Minibinder mutations against bacterial guanylate kinase

An arginine on a loop of bacterial guanylate kinase, the enzyme that phosphorylates GMP, is the landmark of this site, where it meets the first helix of a 63-residue minibinder. Every structure here is a prediction, and effects on binding are computed from the modelled interfaces rather than measured.

Target sequence: MASSQATARLALLTGPSGVGKGTLVARLQERHPNLWLSVSATTRAPRAGEQNGVHYFFKTRQDFDALVSSGGLLEWAEFAGHCYGTPRLPVEERLGAGTPVLLEIELEGARQVRKSFPEALQIFLAPPSFEELERRIRGRATESADAIQRRLERARAELDAQSEFDAVVVNDDLDTALSELEGLMGLSG

Starting binder: QLTLEEEGREMIQELKELKEQLGFPFSNSEMLMEEYQEMAEKLAKAGEDELAEEMKQLIEEVV

Structure prediction before any mutation:
Amino acid sequence: MASSQATARLALLTGPSGVGKGTLVARLQERHPNLWLSVSATTRAPRAGEQNGVHYFFKTRQDFDALVSSGGLLEWAEFAGHCYGTPRLPVEERLGAGTPVLLEIELEGARQVRKSFPEALQIFLAPPSFEELERRIRGRATESADAIQRRLERARAELDAQSEFDAVVVNDDLDTALSELEGLMGLSG
Amino acid sequence: QLTLEEEGREMIQELKELKEQLGFPFSNSEMLMEEYQEMAEKLAKAGEDELAEEMKQLIEEVV
Repeated sequence: MASSQATARLALLTGPSGVGKGTLVARLQERHPNLWLSVSATTRAPRAGEQNGVHYFFKTRQDFDALVSSGGLLEWAEFAGHCYGTPRLPVEERLGAGTPVLLEIELEGARQVRKSFPEALQIFLAPPSFEELERRIRGRATESADAIQRRLERARAELDAQSEFDAVVVNDDLDTALSELEGLMGLSG
Repeated sequence: QLTLEEEGREMIQELKELKEQLGFPFSNSEMLMEEYQEMAEKLAKAGEDELAEEMKQLIEEVV
């Protein structure tokens, strides 16, 4: 009786660039139209055609800073001279209404959410092997040897961090990975 | 209010920073990548071919 309403959960999906997160997220949304992908807050001004609450929650810097101070953000960062973050209230509202929520987020953001929302399910999406990820990094390399080395060091550090997560899904076969994500997230197909 | 060209140059700078950071520092990276792709298309339609091509190249490099 109460179990279906009490089981909506925040899930995080983290993984290195190029691992296939975007394809999996698109497939999850296609199969589960009730799944809500979290909308970020930003201090950047809206661009032509952007709508508040659809693309971003557009905030003044003052209002964003107030959210930081009050614990109103699950995570935040600066990027390109502006702030971006995940507002707590819209997530909690969806979960309270029984709507599952997905947050696609990078490693440092996931670490913040571990502190601010420890009940979230944190899923790491891994490549089949480091060698496959390395090949992609080197295969795009018109960059200096130093830049390639920095990318490889970052990729290794991200993969080493997968032990920080509640579950690891290897994205080798897309349909298999999708089924594993659905099972972990409690989504019925 | 920024012009289309000014928004495009701003987004090119964002892509350069993403390339340096080796990924997004926040959530919803797929929506942001779609926005970059849409801007590249708008720039091309507006005759800003060099900016459109620079943006398309950067998008491929970030992914």

That arginine, target Arg47, forms salt bridges with binder Glu10 and Glu14 and lies against binder Glu7 and Met11. Binder Leu18 and Phe26 rest on target Phe79, while binder Ser27 to Ser29 make hydrogen bonds around target Ser38, Ser40 and Glu104. Each trial mutates the baseline, the best design so far, and is compared with it.

Trial 1 changes binder Glu17 to Ile in helix 1 and is computed to be favorable. The glutamate touches target Ala80 and hydrogen bonds to its backbone. Isoleucine gives up that bond but lies against both Ala80 and target Phe79, suggesting that a branched hydrocarbon suits this nonpolar patch better than a carboxylate. Ile17 joins the baseline.

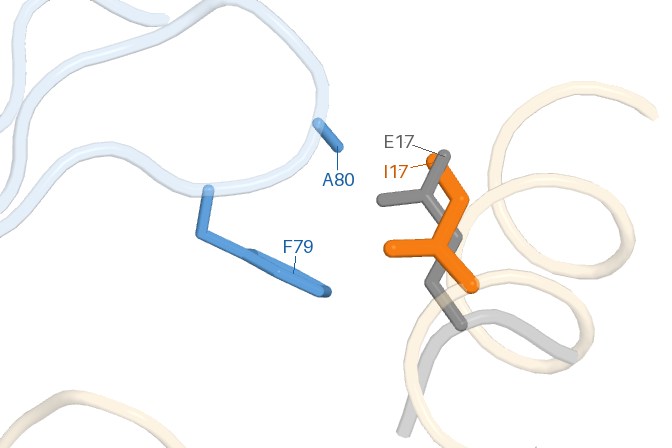
Binder Glu17 to Ile, with the old side chain in gray, the new one in orange, and target Phe79 and Ala80 in blue. Each close-up shows one of several predicted models, with close polar atoms joined by dashes; the text goes by what most predictions agree on, which may be fewer bonds.

Trial 2 pairs Leu22 to Gln with Ser27 to Lys, both in the loop after binder helix 1, and the pair is computed to be unfavorable. Gln22 keeps leucine's contacts with target Arg150 and Arg154 but loses Arg151. Lys27 trades serine's hydrogen bonds to target Ser40, Glu75 and Thr86 for one to the Ser38 backbone. Neighboring bonds to target Ser38 and Glu104 disappear, although binder Glu35 gains a salt bridge with target Arg44. Lysine may be too long for this polar pocket, but neither mutation is tested alone.

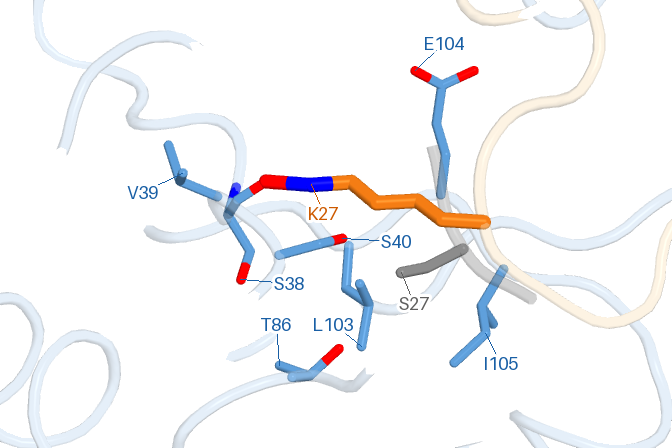
Binder Ser27 to Lys among target Ser38, Ser40, Thr86, Leu103 and Ile105.

In trial 3, binder Glu10 to Gln in helix 1 is computed to be unfavorable. The salt bridge with target Arg47 dwindles to a glancing contact, and binder Glu7 loses its hydrogen bond to the target Ala48 backbone. Glutamine is nearly the same size as glutamate, so the missing charge is the likely cause.

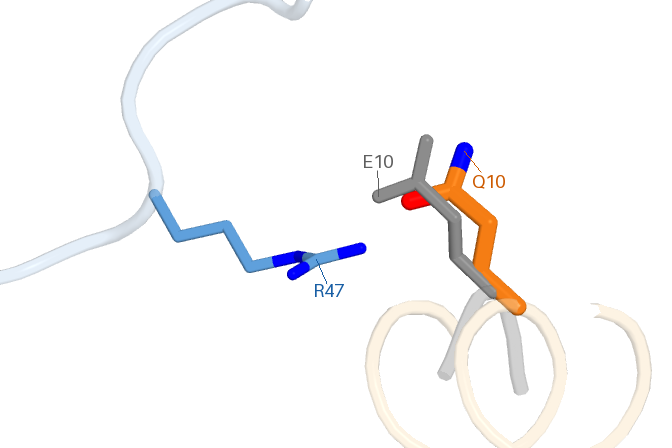
Binder Glu10 to Gln beside target Arg47.

Trial 4 takes binder Glu14 to Leu, one turn along helix 1, and is computed to be strongly unfavorable. The glutamate pairs with target Arg47 while leaning on target Phe79. With leucine the binder cannot be placed reliably, so there are no new contacts to read. The charge pair may help fix the helix in position.

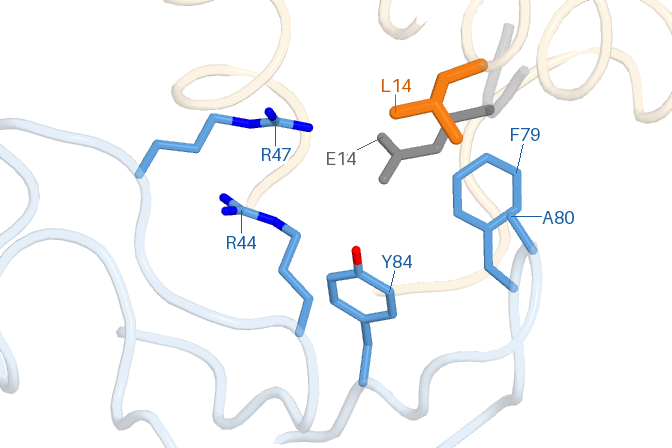
Binder Glu14 to Leu with target Arg44, Arg47, Phe79 and Tyr84.

For trial 5, binder Glu60 to Ala in helix 3, the computed effect is about neutral. The glutamate only grazes target Arg140. Alanine's backbone hydrogen bonds to target Arg151, while binder Gln21 loses a backbone bond to target Arg154. The side chain appears to contribute little, and the baseline keeps Glu60.

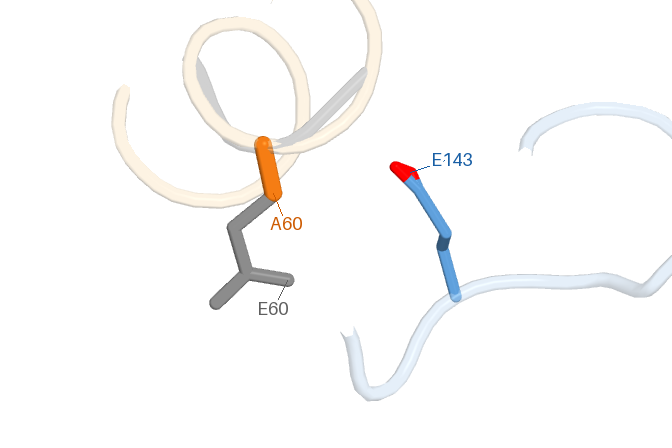
Binder Glu60 to Ala near target Glu143, with the old binder superimposed on the new pose.

Trial 6, binder Glu30 to Phe in helix 2, is computed to be unfavorable. The glutamate touches target Gly22 and sits close to the like charge of target Glu104. Phenylalanine removes that charge, keeps the backbone bond to Glu104 and reaches target Val25. However, binder Phe24 parts from target Glu106, and binder Met31 from target Tyr56. Accommodating the ring may cost more than relieving the repulsion gains.

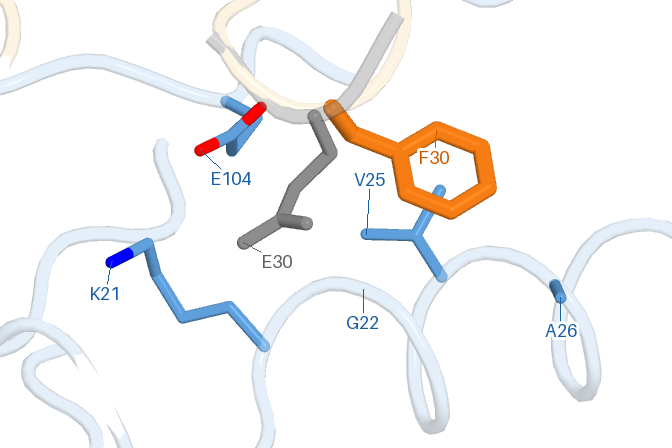
Binder Glu30 to Phe with target Lys21, Gly22, Val25 and Glu104.

Trial 7 combines Glu14 to Arg in binder helix 1 with Phe24 to Trp in the following loop. Together they are computed to be strongly unfavorable. In the baseline, Glu14 pairs with target Arg47 and Phe24 touches target Glu106, but the variant has no dependable placement. A positive charge facing Arg47 is a plausible cause, consistent with trial 4, while the tryptophan's share is unknown.

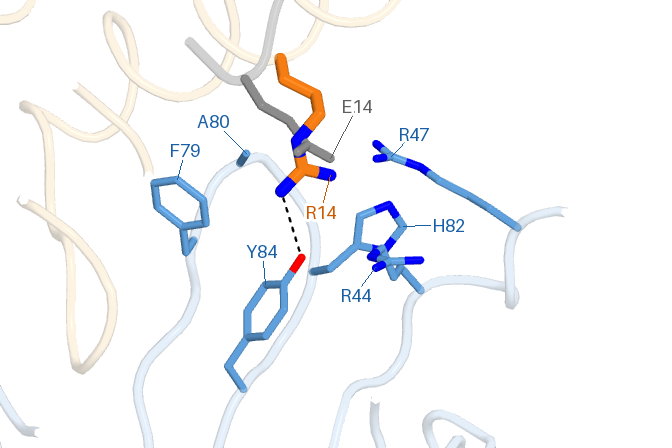
Binder Glu14 to Arg with target Arg44, Arg47, Phe79 and Tyr84.

Changing binder Met11 to Pro in helix 1, trial 8, is computed to be unfavorable by a wide margin. Either residue touches target Arg47, but with proline, binder Glu7 loses its contact with that arginine and its bond to the target Ala48 backbone. The methionine side chain may help seat this stretch, and proline, lacking a backbone amide hydrogen, could also strain the helix.

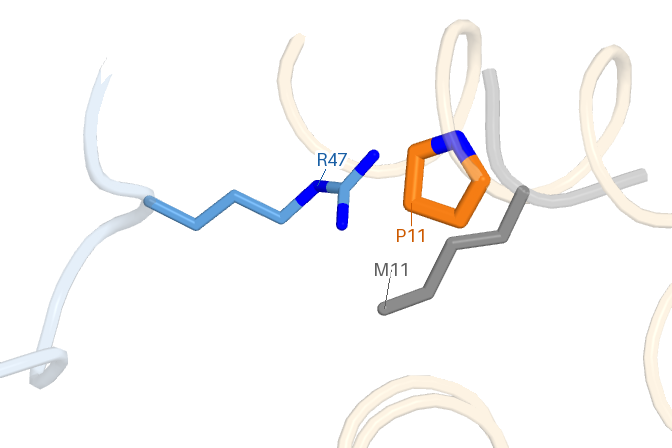
Binder Met11 to Pro next to target Arg47.

Trial 9 makes Met31 to Lys in binder helix 2 and Val63 to Gln at the C terminus, a combination computed to be favorable. Methionine lies against target Tyr56, whereas lysine has no lasting target contact. Position 63 keeps its backbone bond to target Arg140 and loses the one to Ser17. Elsewhere, binder Glu35 gains a hydrogen bond to target Tyr56, and binder Glu30 meets target Lys21. The benefit may therefore be indirect, and cannot be assigned to either mutation. Both join Ile17 in the baseline.

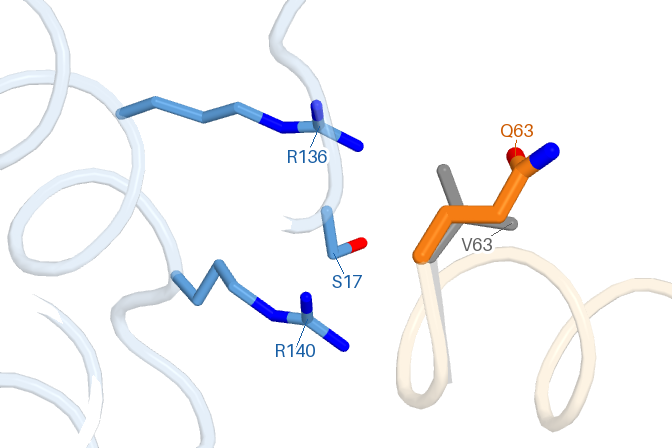
Binder Val63 to Gln with target Ser17, Arg136 and Arg140.

In trial 10, Asn28 to His in the binder loop and Glu60 to Asn in helix 3 are jointly computed to be unfavorable. Histidine keeps the hydrogen bond to target Ser40 and the backbone pairing with target Glu104, but loses asparagine's bond to the Ser38 backbone. Binder Ser29 also lets go of Glu104, and gains such as a salt bridge from binder Glu35 to target Arg44 do not appear to compensate. Position 60 stays peripheral, which makes the bulkier histidine the likelier cause without isolating it.

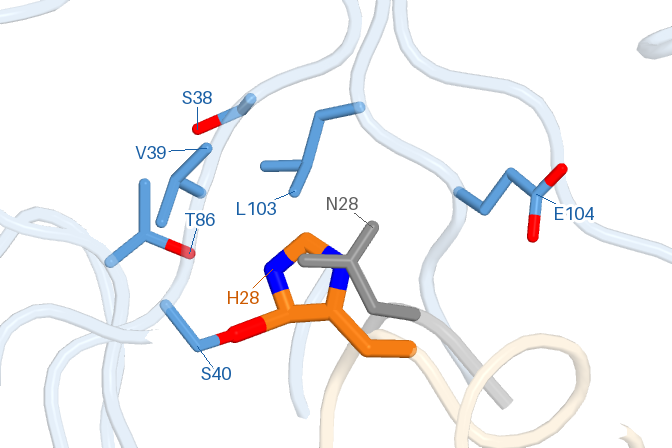
Binder Asn28 to His among target Ser38, Ser40, Leu103 and Glu104.

Trial 11 brings Glu30 to Ser and Leu32 to His into binder helix 2, and is computed to make little difference. Serine replaces the like-charge approach to target Glu104 with a hydrogen bond and also bonds to the target Gly22 backbone. Histidine bonds to target Tyr56, which leucine only brushes. Losses may offset these gains, since binder Phe24 leaves target Glu106 and binder Ser29 drops its backbone bond to Glu104. Neither mutation is carried forward.

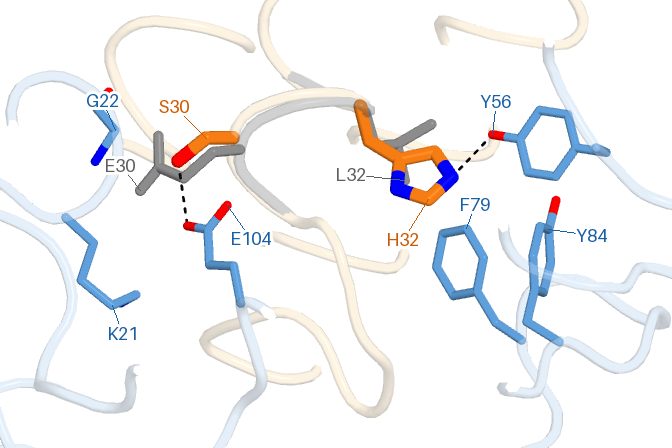
Binder Glu30 to Ser and Leu32 to His with target Gly22, Tyr56, Phe79 and Glu104.

Trial 12 changes Phe24 to Glu in the binder loop, and the computed effect is strongly unfavorable. The ring rests against target Glu106, while the glutamate finds no stable partner. The binder shifts, pulling its Glu14 and Ile17 off target Phe79 and its Leu22 off target Arg150. Lost packing and an added negative charge near Glu106 could both contribute.

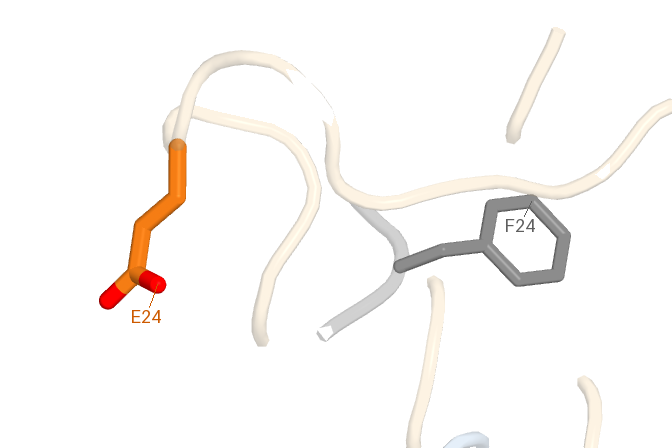
Binder Phe24 to Glu, with the old binder superimposed on the new pose and no target residue near enough to draw.

Binder Met11 to Gln in helix 1, trial 13, is computed to be strongly unfavorable. Glutamine lies against target Arg47 as methionine does, so the contacts do not explain the result. Because glutamine is comfortable in helices, this trial and trial 8 together suggest a role for methionine's long nonpolar side chain itself.

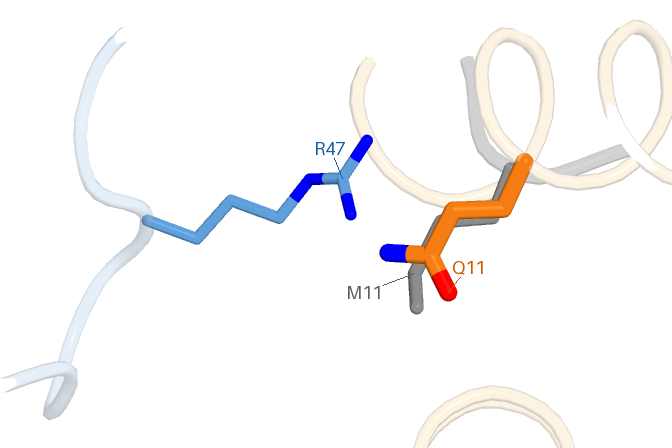
Binder Met11 to Gln next to target Arg47.

Trial 14 couples Phe24 to Glu in the binder loop with Val62 to Ile in helix 3, and is computed to be unfavorable by a large margin. Position 24 again loses target Glu106, and Ile62 lacks even valine's faint contacts with target Ser17, Arg140 and Arg151. The binder adopts a different pose. Trial 12 shows that Glu24 alone suffices for a large predicted loss, and the isoleucine does not rescue it.

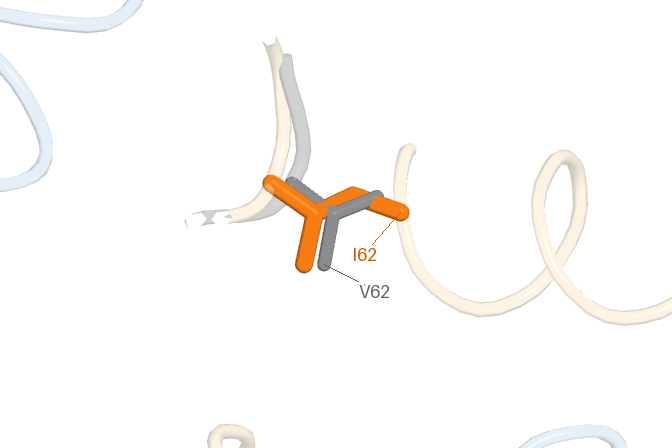
Binder Val62 to Ile, with the old binder overlaid on the new pose and no target residue close enough to show.

In trial 15, binder Glu35 to Tyr in helix 2 is computed to be strongly unfavorable. The glutamate hydrogen bonds to target Tyr56 despite the nearby negative charge of target Glu50. Tyrosine instead lies against target Arg47 and Glu50 and bonds to the Ala48 backbone, while binder Glu30 loses target Lys21. Leaving Tyr56 may be costly, and the ring may also crowd Arg47.

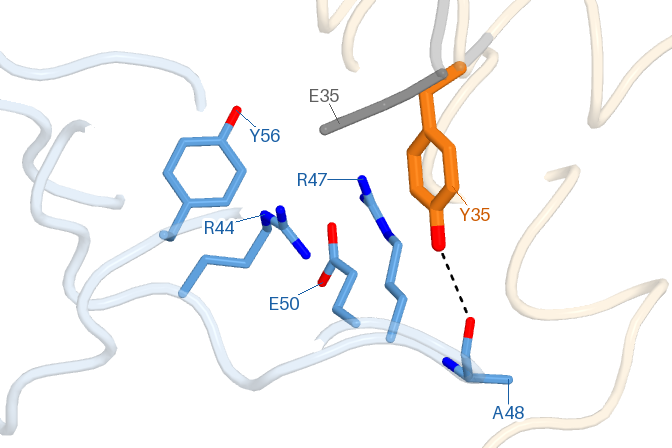
Binder Glu35 to Tyr with target Arg44, Arg47, Ala48, Glu50 and Tyr56.

Trial 16 joins Met11 to Gln in binder helix 1 with Glu60 to Asn in helix 3, for a computed effect that is strongly unfavorable. Gln11 still touches target Arg47, and Asn60 merely skims target Arg140, Thr142 and Glu143. Binder Ser29 loses its backbone bond to target Glu104. Given trial 13, the glutamine probably accounts for most of the decline.

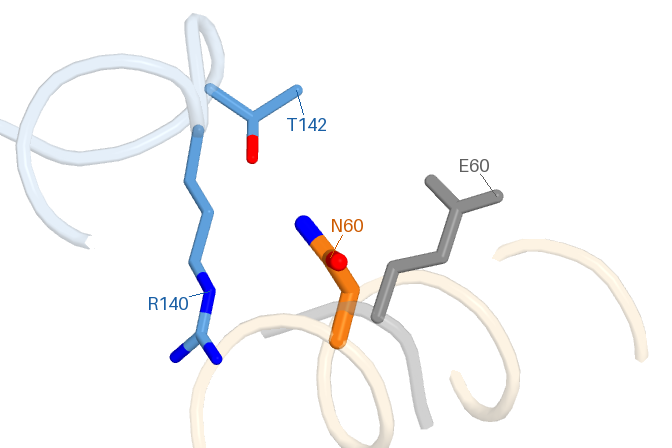
Binder Glu60 to Asn near target Arg140 and Thr142.

Trial 17, binder Glu61 to Arg in helix 3, is computed to be unfavorable. Both residues bond through their backbone to target Arg140 and Arg151, so the contacts offer no explanation. One possibility is longer-range repulsion between the new positive charge and those arginines.

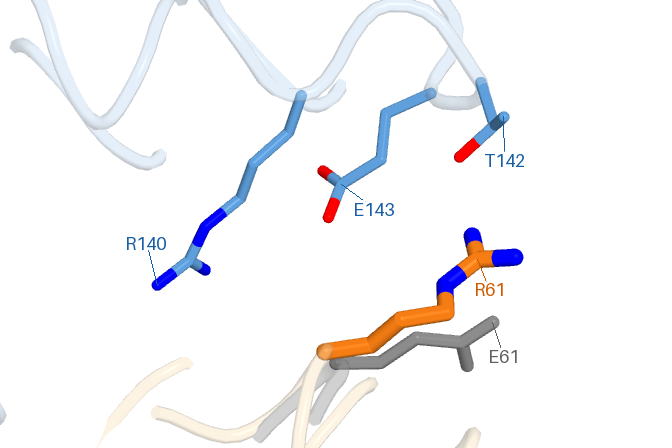
Binder Glu61 to Arg with target Arg140, Thr142 and Glu143.

Trial 18 changes binder Glu14 to Met in helix 1 and is computed to be strongly unfavorable. Methionine could in principle touch target Phe79 as glutamate does, but cannot form the salt bridge with target Arg47, and no reliable pose emerges. Every variant lacking Glu14 behaves this way, which points to the carboxylate as the important feature.

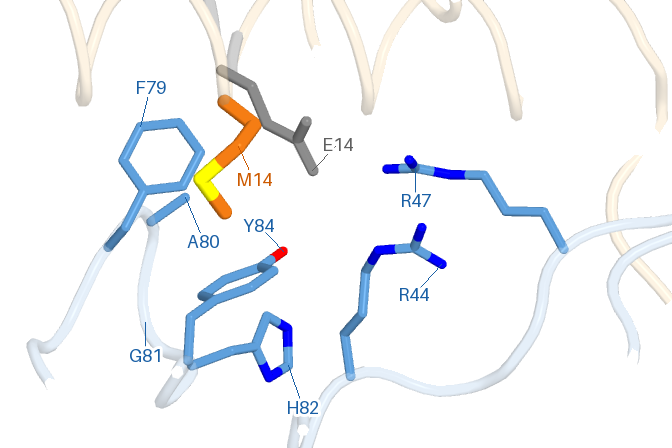
Binder Glu14 to Met, with the variant superimposed on the earlier design's pose, near target Arg44, Arg47, Phe79 and Tyr84.

The best design overall comes from trial 9 and carries Glu17 to Ile, Met31 to Lys and Val63 to Gln. It is predicted to bind better than the starting design, and its interface is modelled with confidence.

Final binder: QLTLEEEGREMIQELKILKEQLGFPFSNSEKLMEEYQEMAEKLAKAGEDELAEEMKQLIEEVQ

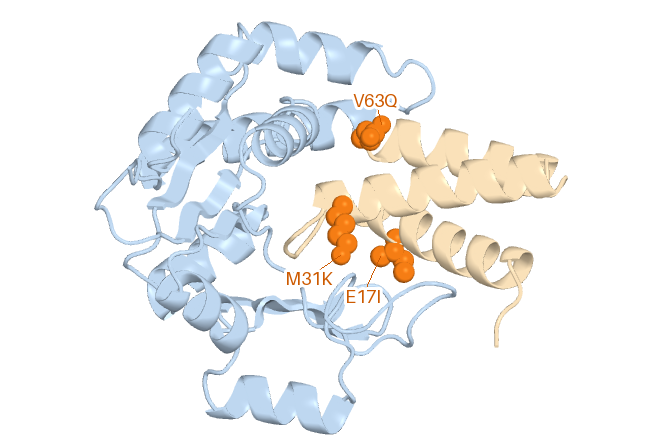
The whole final complex, with the target in pale blue, the binder in pale orange and the side chains that differ from the start as orange spheres.

Against this target, the predictions favor a first helix that offers negative charge to target Arg47 and nonpolar surface to target Phe79 and Ala80. On the binder, that means glutamate at position 10 and especially 14, methionine at 11 and isoleucine at 17. Binder Leu18 and Phe26 also cover Phe79, though neither is varied. In the binder loop, the predictions favor keeping Phe24 against target Glu106 and, on the weaker evidence of paired mutations, the small polar Ser27 and Asn28 around target Ser40 and Glu104. In helix 2 they favor binder Glu35 bonded to target Tyr56, while binder Lys31 and the terminal Gln63 are supported only as a pair.

The changes to avoid, by the same predictions, are removing the acids that face target Arg47, putting proline or glutamine at binder position 11, an acid at 24 or an aromatic ring at 30 or 35, and reversing the charge at 61 beside target Arg140 and Arg151.